A binder at this site has to satisfy the exposed backbone of a β-strand and cover the hydrophobic side chains beside it, all within a rim of charged residues. The target is a fibrinogen C-terminal domain-containing protein from the sea cucumber Stichopus japonicus, and the binder is a 63-residue minibinder. All structures and outcomes here are computed rather than measured, so real binding may differ.

Target sequence: MDGGVDFNRDWNDYKQGFGFLHREFWLGNEKLAYITNQKDYELRIDFVSKSDDPYFAKYNLFRVSDEGTKYKLVGLGEYDSSSTVGQDGMDPHRGQPFSTRDRDNDGYSSYHCGSSYSNGWWFFGSNVNGYNCYNALLNYPWSNRPHWYNFPGGNNNIQYIEMKIRPV

Starting binder: MITLEERKRKLRKVGMYPAYDEDGEEYYVIKGVDKDPREEAVNPSEDNDIAELLLKWYAKKLQ

The predicted pose of the binder on its target:
Amino acid sequence: MDGGVDFNRDWNDYKQGFGFLHREFWLGNEKLAYITNQKDYELRIDFVSKSDDPYFAKYNLFRVSDEGTKYKLVGLGEYDSSSTVGQDGMDPHRGQPFSTRDRDNDGYSSYHCGSSYSNGWWFFGSNVNGYNCYNALLNYPWSNRPHWYNFPGGNNNIQYIEMKIRPV
Amino acid sequence: MITLEERKRKLRKVGMYPAYDEDGEEYYVIKGVDKDPREEAVNPSEDNDIAELLLKWYAKKLQ
């Protein structure tokens, strides 16, 4: 089955969601904002390495703000110590607004992360761990692979990544 | 009372599906990967209301 869903999408596509159920997809920022503001949810991210080893990261809260506040990652809770992926790759993304190729909200007035990486994400506007815009990028960077800083076996050693939520 | 298949259909209508960790805890996928559908043969919890929340959202949304 072809997994070629393109994550180089504009603001409206990230707002509405895209892709297919049972394939690569993004649920949609408008739905995420609605759901995560109805009750508290935890976030789990599952990884499979290129050698088929599983890893995960857990956060005890996941909340995304509405469109008027740029779908900000307003609630990313404590990184759970049971997490097996190692370092908290999402740490510099806490509180960041969402940016896409056509909507620059990243705080860099002279550098547009969404356009530069052809992606939609909660980009940050500084250099952290040698990266200007992200330490985690789960929606396929321009190199066509997801990224997690200091992932076991290397930052690009990710075969699959899945984001999911559950109520607290 | 709704059936398991009805719960699965509701999740699919809203673009979500359940996934489970190694302890059997139920999660709902918000960014998915390409998976073998046969690996999704687990029963979504009746107590999880995320599909109902999204159906309510769709019902309120104006054209």
């Amino acid at each position: 089955m072809d997994g070629g869903v393109d994550f180089n999408r504009d603001w409206n596509d990230y707002k509405q969601g895209f892709g297919f159920l049972h394939r690569e997809f993004w649920l949609g920022n408008e739905k995420l904002a609605y759901i995560t503001n109805q009750k508290d949810y935890e976030l789990r991210i599952d990884f499979v390495s290129k050698s088929d080893d599983p890893y995960f990261a857990k956060y005890n809260l996941f909340r995304v703000s509405d469109e008027g506040t740029k779908y900000k990652l307003v609630g990313l809770g404590e990184y759970d110590s049971s997490s097996t992926v190692g370092q908290d790759g999402m740490d510099p993304h806490r509180g960041q607004p969402f940016s896409t190729r056509d909507r620059d909200n990243d705080g860099y007035s002279s550098y547009h992360c969404g356009s530069s990486y052809s992606n939609g994400w909660w980009f940050f506007g500084s250099n952290v761990n040698g990266y200007n815009c992200y330490n985690a990028l789960l929606n396929y960077p321009w190199s066509n692979r997801p990224h997690w800083y200091n992932f076991p076996g290397g930052n690009n050693n990710i075969q699959y990544i899945e984001m999911k939520i559950r109520p607290v | 009372m709704i059936t398991l298949e009805e719960r699965k259909r509701k999740l699919r209508k809203v673009g979500m599906y359940p996934a489970y960790d190694e302890d059997g805890e139920e999660y709902y996928v918000i960014k998915g990967v390409d998976k073998d559908p046969r690996e999704e043969a687990v029963n979504p919890s009746e107590d999880n209301d995320i599909a109902e929340l999204l159906l309510k959202w769709y019902a309120k949304k104006l054209q």

At the outset, the binder's second strand pairs with the target strand carrying M163 and I165, while its second helix lies against the target helix spanning E30 to Q38. Each round mutates the running best, initially the starting binder, and is compared with it.

Do G15S and K56H together impair binding to the target?

Result: Yes, binding is predicted to suffer. The binder's loop residue G15 only grazes target L21, F25 and L27, and its K56, in the second helix, brushes target Y34. The variant cannot be placed reliably, and these faint contacts do not explain why. Both mutations are dropped.

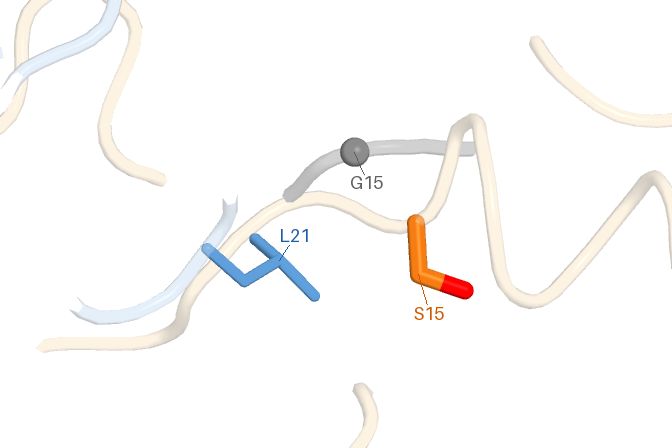
G15S near target L21, with the old side chain gray, the new one orange and target residues blue, as in all close-ups. Each close-up shows one of several predicted models, with close polar atoms joined by dashes; some don't hold up in repeat predictions, and the text doesn't count them.

Does N48R make this a better or a worse binder?

Result: A worse one, by prediction, and it is discarded. The binder's N48, in the second helix, hardly reaches target P167. With a long, positive arginine there, the pose becomes uncertain, a result the marginal original contact leaves unexplained.

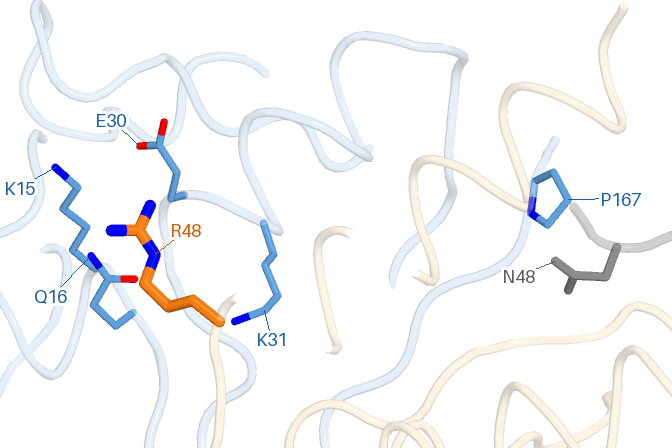
N48R laid onto the earlier design's pose, with target K15, Q16, E30, K31 and P167.

If we introduce I30S, should we expect the binder to improve?

Result: No, expect a decline. The binder's I30, in the second strand, makes backbone hydrogen bonds with target L27 and M163 and nestles among L27, L32, F62, M163 and I165. The variant has no dependable pose, probably because a small, polar serine leaves this hydrophobic patch uncovered. Isoleucine stays.

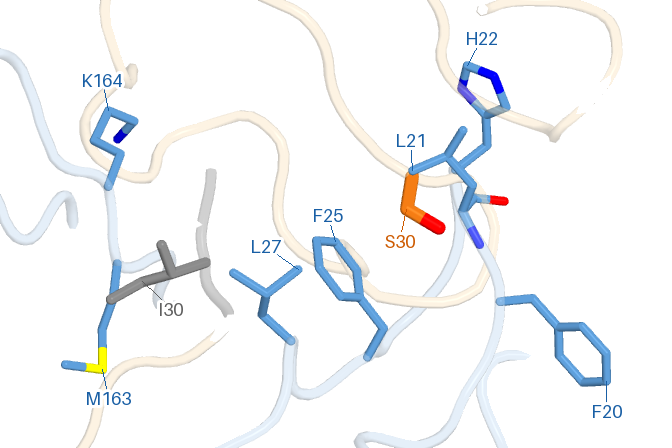
I30S laid onto the earlier design's pose, with target residues including F25, L27 and M163.

Is my colleague right that the I30L variant binds more poorly than the running best?

Result: Yes, the prediction agrees, so isoleucine stays again. Leucine matches it in size and hydrophobicity, yet no convincing complex emerges. Shape may be the reason: isoleucine branches at the β-carbon, which favors a strand, whereas leucine carries its bulk farther out.

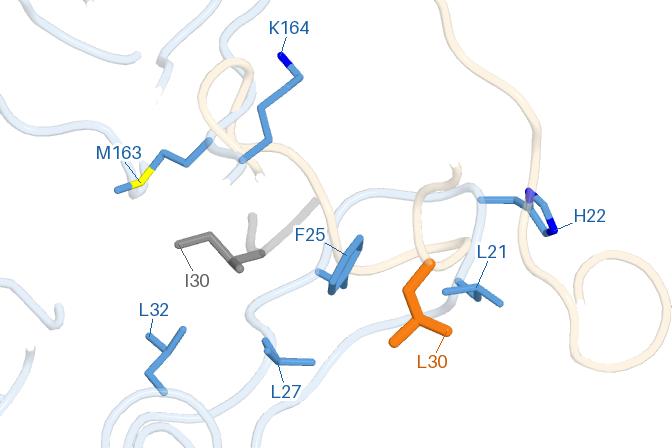
I30L laid onto the earlier design's pose, with target residues including L27, L32 and M163.

Do D21Y and K56L impair binding?

Result: Yes, the modelled binding weakens, and neither is kept. The binder's D21, in the first strand, forms a salt bridge with target R44 that neutral tyrosine cannot make, while K56 barely meets target Y34. Losing the bridge could matter, but the variant's placement is uncertain and neither mutation is isolated.

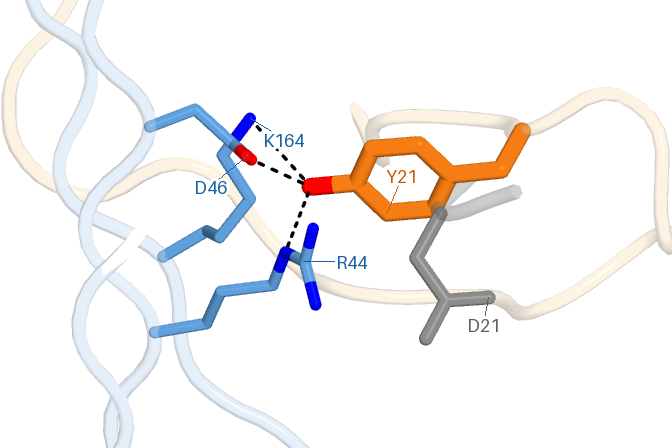
D21Y with target R44, D46 and K164.

Could you assess whether E22K gives a better or a worse binder?

Result: A worse binder is predicted. The binder's loop residue E22 also forms a salt bridge with target R44. Lysine likely turns that attraction into repulsion, though there is no trustworthy pose to confirm it. Glutamate is retained.

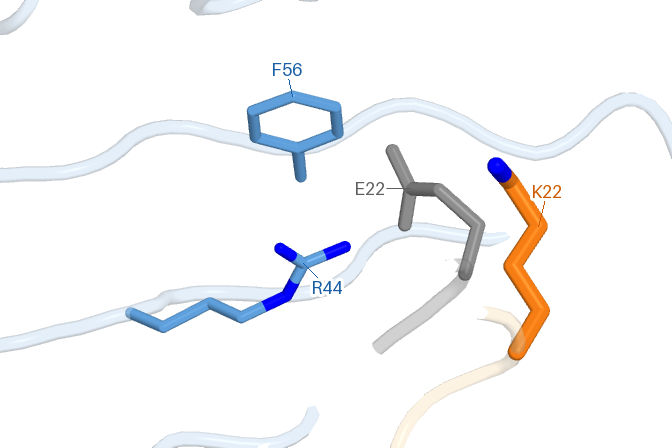
E22K with target R44 and F56.

Should we expect an improvement from Y17R?

Result: Yes, a large improvement is expected. The binder's loop residue Y17 rests on target L21 and F25 and hydrogen-bonds to E162. Arginine still touches L21 and F25, forms a salt bridge with E162, and adds hydrogen bonds to the backbone of target L21 and R23. Its long stem and charged tip seem to suit this mixed surface. Although binder K35 loses its own bridge to E162 and binder I50 leaves target Y41, this variant becomes the running best.

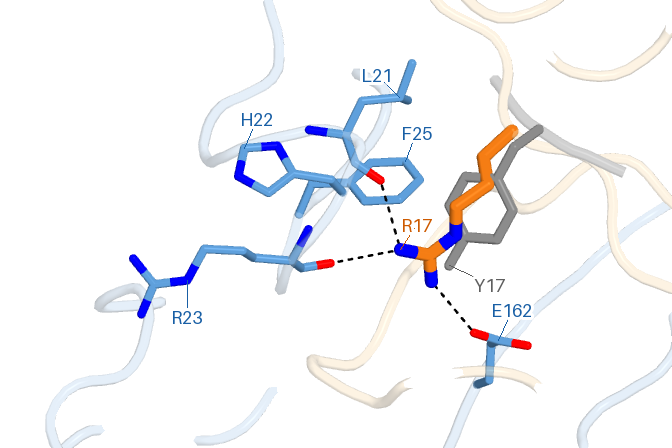
Y17R with target L21, H22, R23, F25 and E162.

Is it true that the variant with E26K and L53M binds more poorly than the running best?

Result: Yes, according to the prediction, and both are dropped. The binder's strand residue E26 hydrogen-bonds through its backbone to target R166, which lysine scarcely touches, perhaps because like charges repel. In the second helix, M53 meets target Q38 just as leucine does. Binder R12 and R17 also stop resting on target L21. The blame cannot be assigned to one mutation.

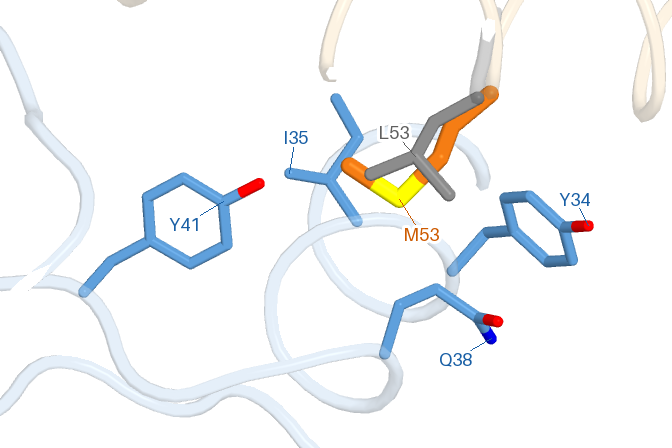
L53M with target Y34, I35, Q38 and Y41.

Is binding impaired by E26Y with K31S?

Result: Yes, severely in the prediction, and the pair is rejected. The binder's K31, in the second strand, lies against target F7, W26 and M163, pairs with the M163 backbone, and hydrogen-bonds to the backbone of L138 and I161. Serine is presumably too short to do all this. However, E26 by target R166 changes too, and no reliable pose shows which matters.

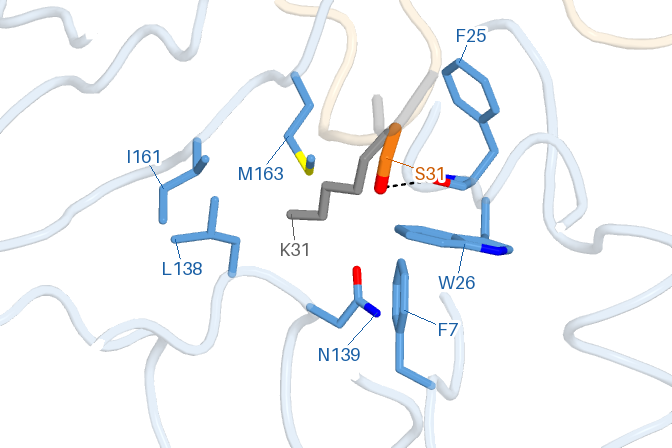
K31S with target residues including F7, W26, L138, I161 and M163.

Do D21Y and W57V make for a better or a worse binder?

Result: A far worse one, as computed, so neither is kept. Binder Y21 trades the salt bridge with target R44 for packing against R44, D46 and K164 and hydrogen bonds to D46 and K164. In the second helix, W57 covers target E30, K31 and Y34, whereas the much smaller valine only skims Y34. Binder E22 and D49 also lose salt bridges to target R44 and K39, binder I50 leaves target I35, and binder E25 approaches the like-charged target E42. Losing the broad ring is a plausible cause, but D21Y also features in an earlier decline.

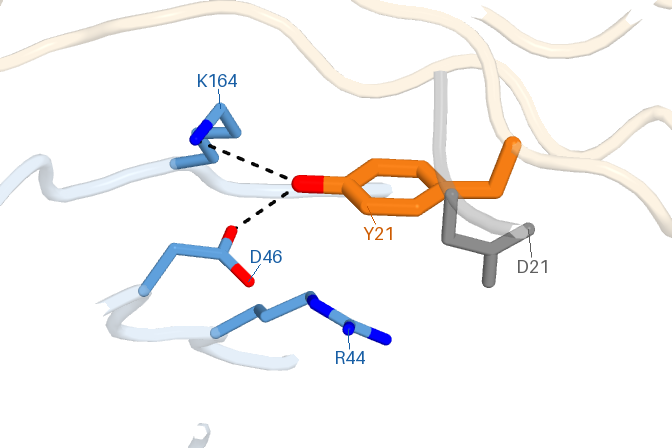
D21Y with target R44, D46 and K164.

If we introduce E26I and K31F, should the binder improve?

Result: No, expect a steep decline, with no credible pose. Phenylalanine at binder position 31 offers bulk for target F7 and W26, but no side-chain donor for the backbone of L138 and I161. Serine and phenylalanine may both lack lysine's combination of reach and polar tip, although E26 is replaced alongside each. Both original residues stay.

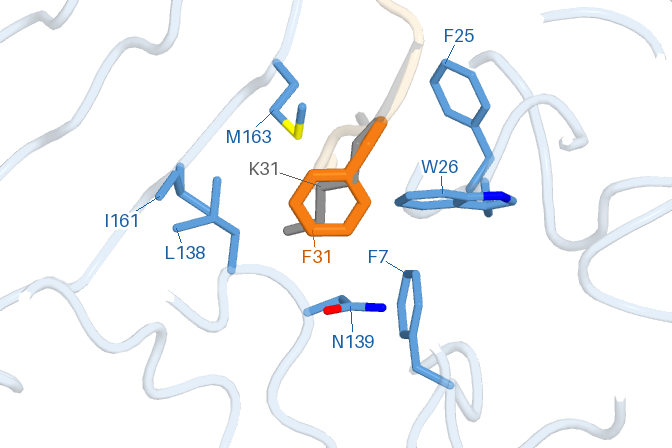
K31F with target residues including F7, W26, L138, I161 and M163.

My colleague thinks the R17H variant binds more poorly than the running best. Do you agree?

Result: Yes, its predicted binding is far poorer, and arginine stays. No settled pose emerges. Histidine is shorter and mostly neutral, so it probably cannot form the salt bridge with target E162 while reaching the backbone of L21 and R23. Tyrosine lacks that charge as well.

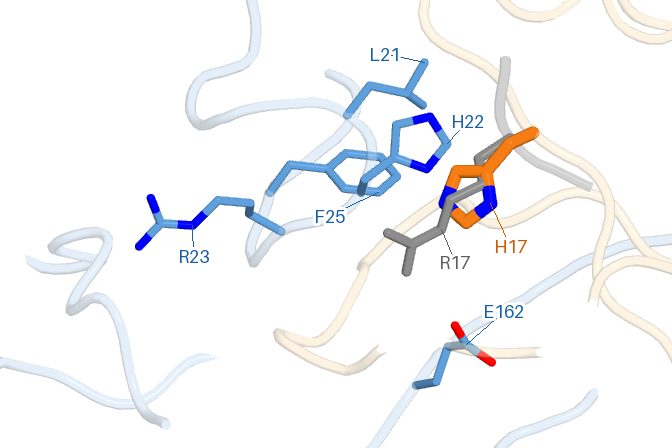
R17H with target L21, H22, R23, F25 and E162.

Does I30V impair binding?

Result: No, predicted binding is left about intact. Binder V30 keeps the backbone hydrogen bonds and the packing against target L27, L32, M163 and I165, losing only F62. Set beside serine and leucine, tried on the starting binder, this suggests a need for a β-branched hydrophobic residue. With no gain, isoleucine stays.

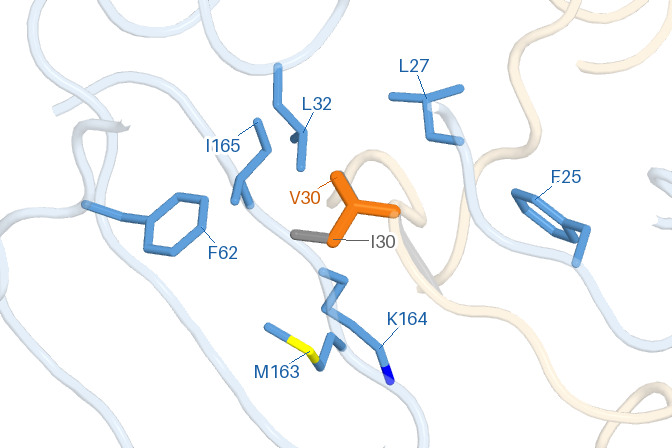
I30V with target residues including L27, L32, F62, M163 and I165.

Would you judge the binder better or worse with Y27N and L53I?

Result: Better, by prediction, and the pair enters the running best. In the binder's second strand, N27 gives up tyrosine's hydrogen bond to target E42 and its contact with R44, but remains against K164, I165 and R166. In the second helix, L53 touches only target Q38, whereas isoleucine reaches Y34, I35, Q38 and K39. Binder Y28 also settles against target I165. Closer packing between the helices may help, but this round cannot separate the mutations.

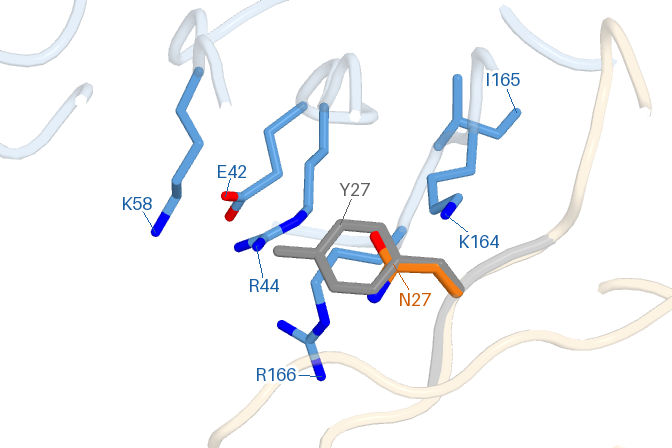
Y27N with target residues including E42, R44, K164, I165 and R166.

Should we expect K35E to improve the binder?

Result: Yes, improvement is expected, and it is carried forward. The binder's loop residue K35 has had no steady target contact since R17 arrived. E35 lies against target H22 and makes a backbone-to-backbone hydrogen bond with it, while binder R17 and D21 stop packing against target F25 and R44, respectively. Since the new bond uses the backbone, glutamate may act by repositioning the loop.

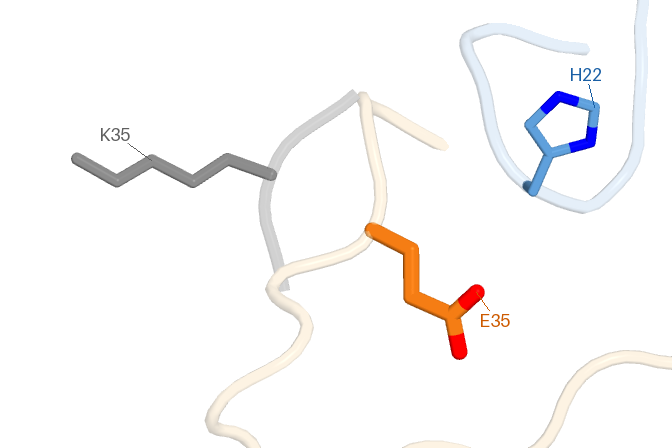
K35E with target H22.

Is my colleague right that I30V, on this background, binds more poorly than the running best?

Result: No, the modelled binding is comparable. Binder V30 again preserves the backbone pairing and hydrophobic contacts apart from target F62, which suggests that touching F62 is dispensable. Isoleucine is retained.

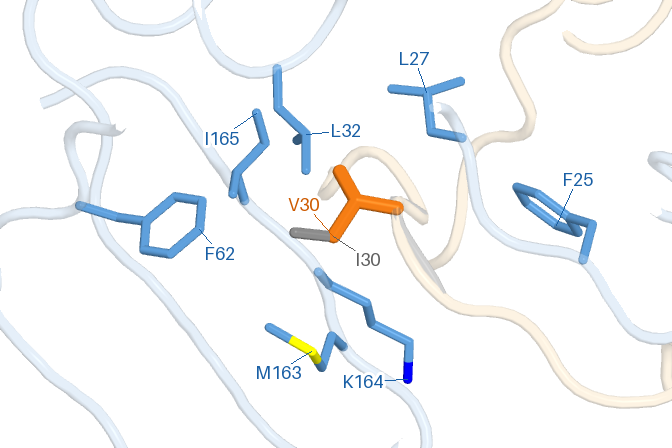
I30V with target residues including L27, L32, F62, M163 and I165.

Does the reversion N27Y impair binding?

Result: No, predicted binding is about unchanged, and asparagine stays. Binder Y27 regains its hydrogen bond to target E42 and contacts with R44 and I165. Binder D21 forms a salt bridge with target R44, while binder V29 loses touch with target K164. Since either residue serves at position 27, L53I is the likelier source of the earlier joint gain, though the background now includes E35.

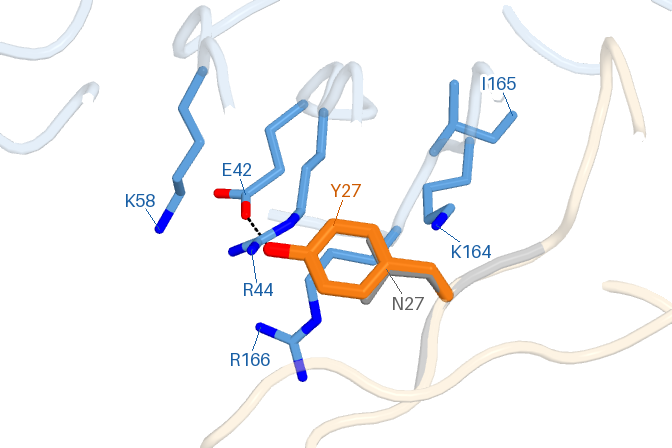
N27Y with target residues including E42, R44, K164, I165 and R166.

The best design overall carries Y17R, Y27N, K35E and L53I. It is predicted to bind far better than the starting binder, with a confidently modelled interface.

Final binder: MITLEERKRKLRKVGMRPAYDEDGEENYVIKGVDEDPREEAVNPSEDNDIAEILLKWYAKKLQ

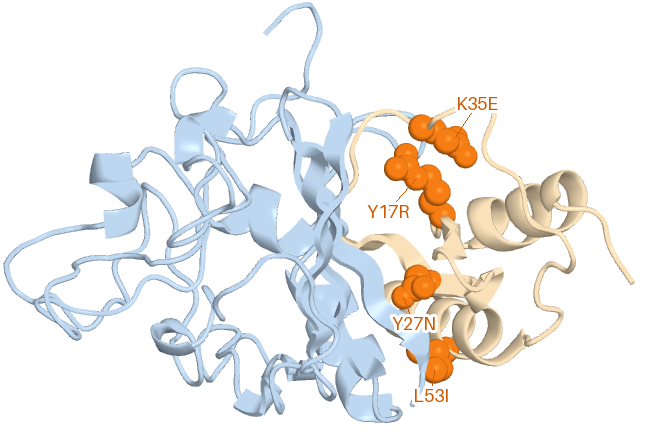
The whole final complex, with the target pale blue, the binder pale orange and side chains that differ from the start shown as orange spheres.

So what does this target want from a binder? The predictions favor a strand paired with the backbone of target M163 and I165, carrying isoleucine or valine at binder position 30 for the hydrophobic patch. They favor arginine at 17, linking target E162 to the backbone of L21 and R23, and glutamate at 22 and 35, beside target R44 and H22 respectively. Position 27 accepts asparagine or tyrosine. On evidence from paired mutations only, they also favor lysine at 31, reaching the backbone of target L138 and I161, and isoleucine at 53 and tryptophan at 57 against the target helix.

The predictions argue against serine or leucine at binder position 30, histidine at 17, lysine at 22 and arginine at 48. Replacing the binder's G15, D21, E26 or K56 also calls for caution, although none is tested alone.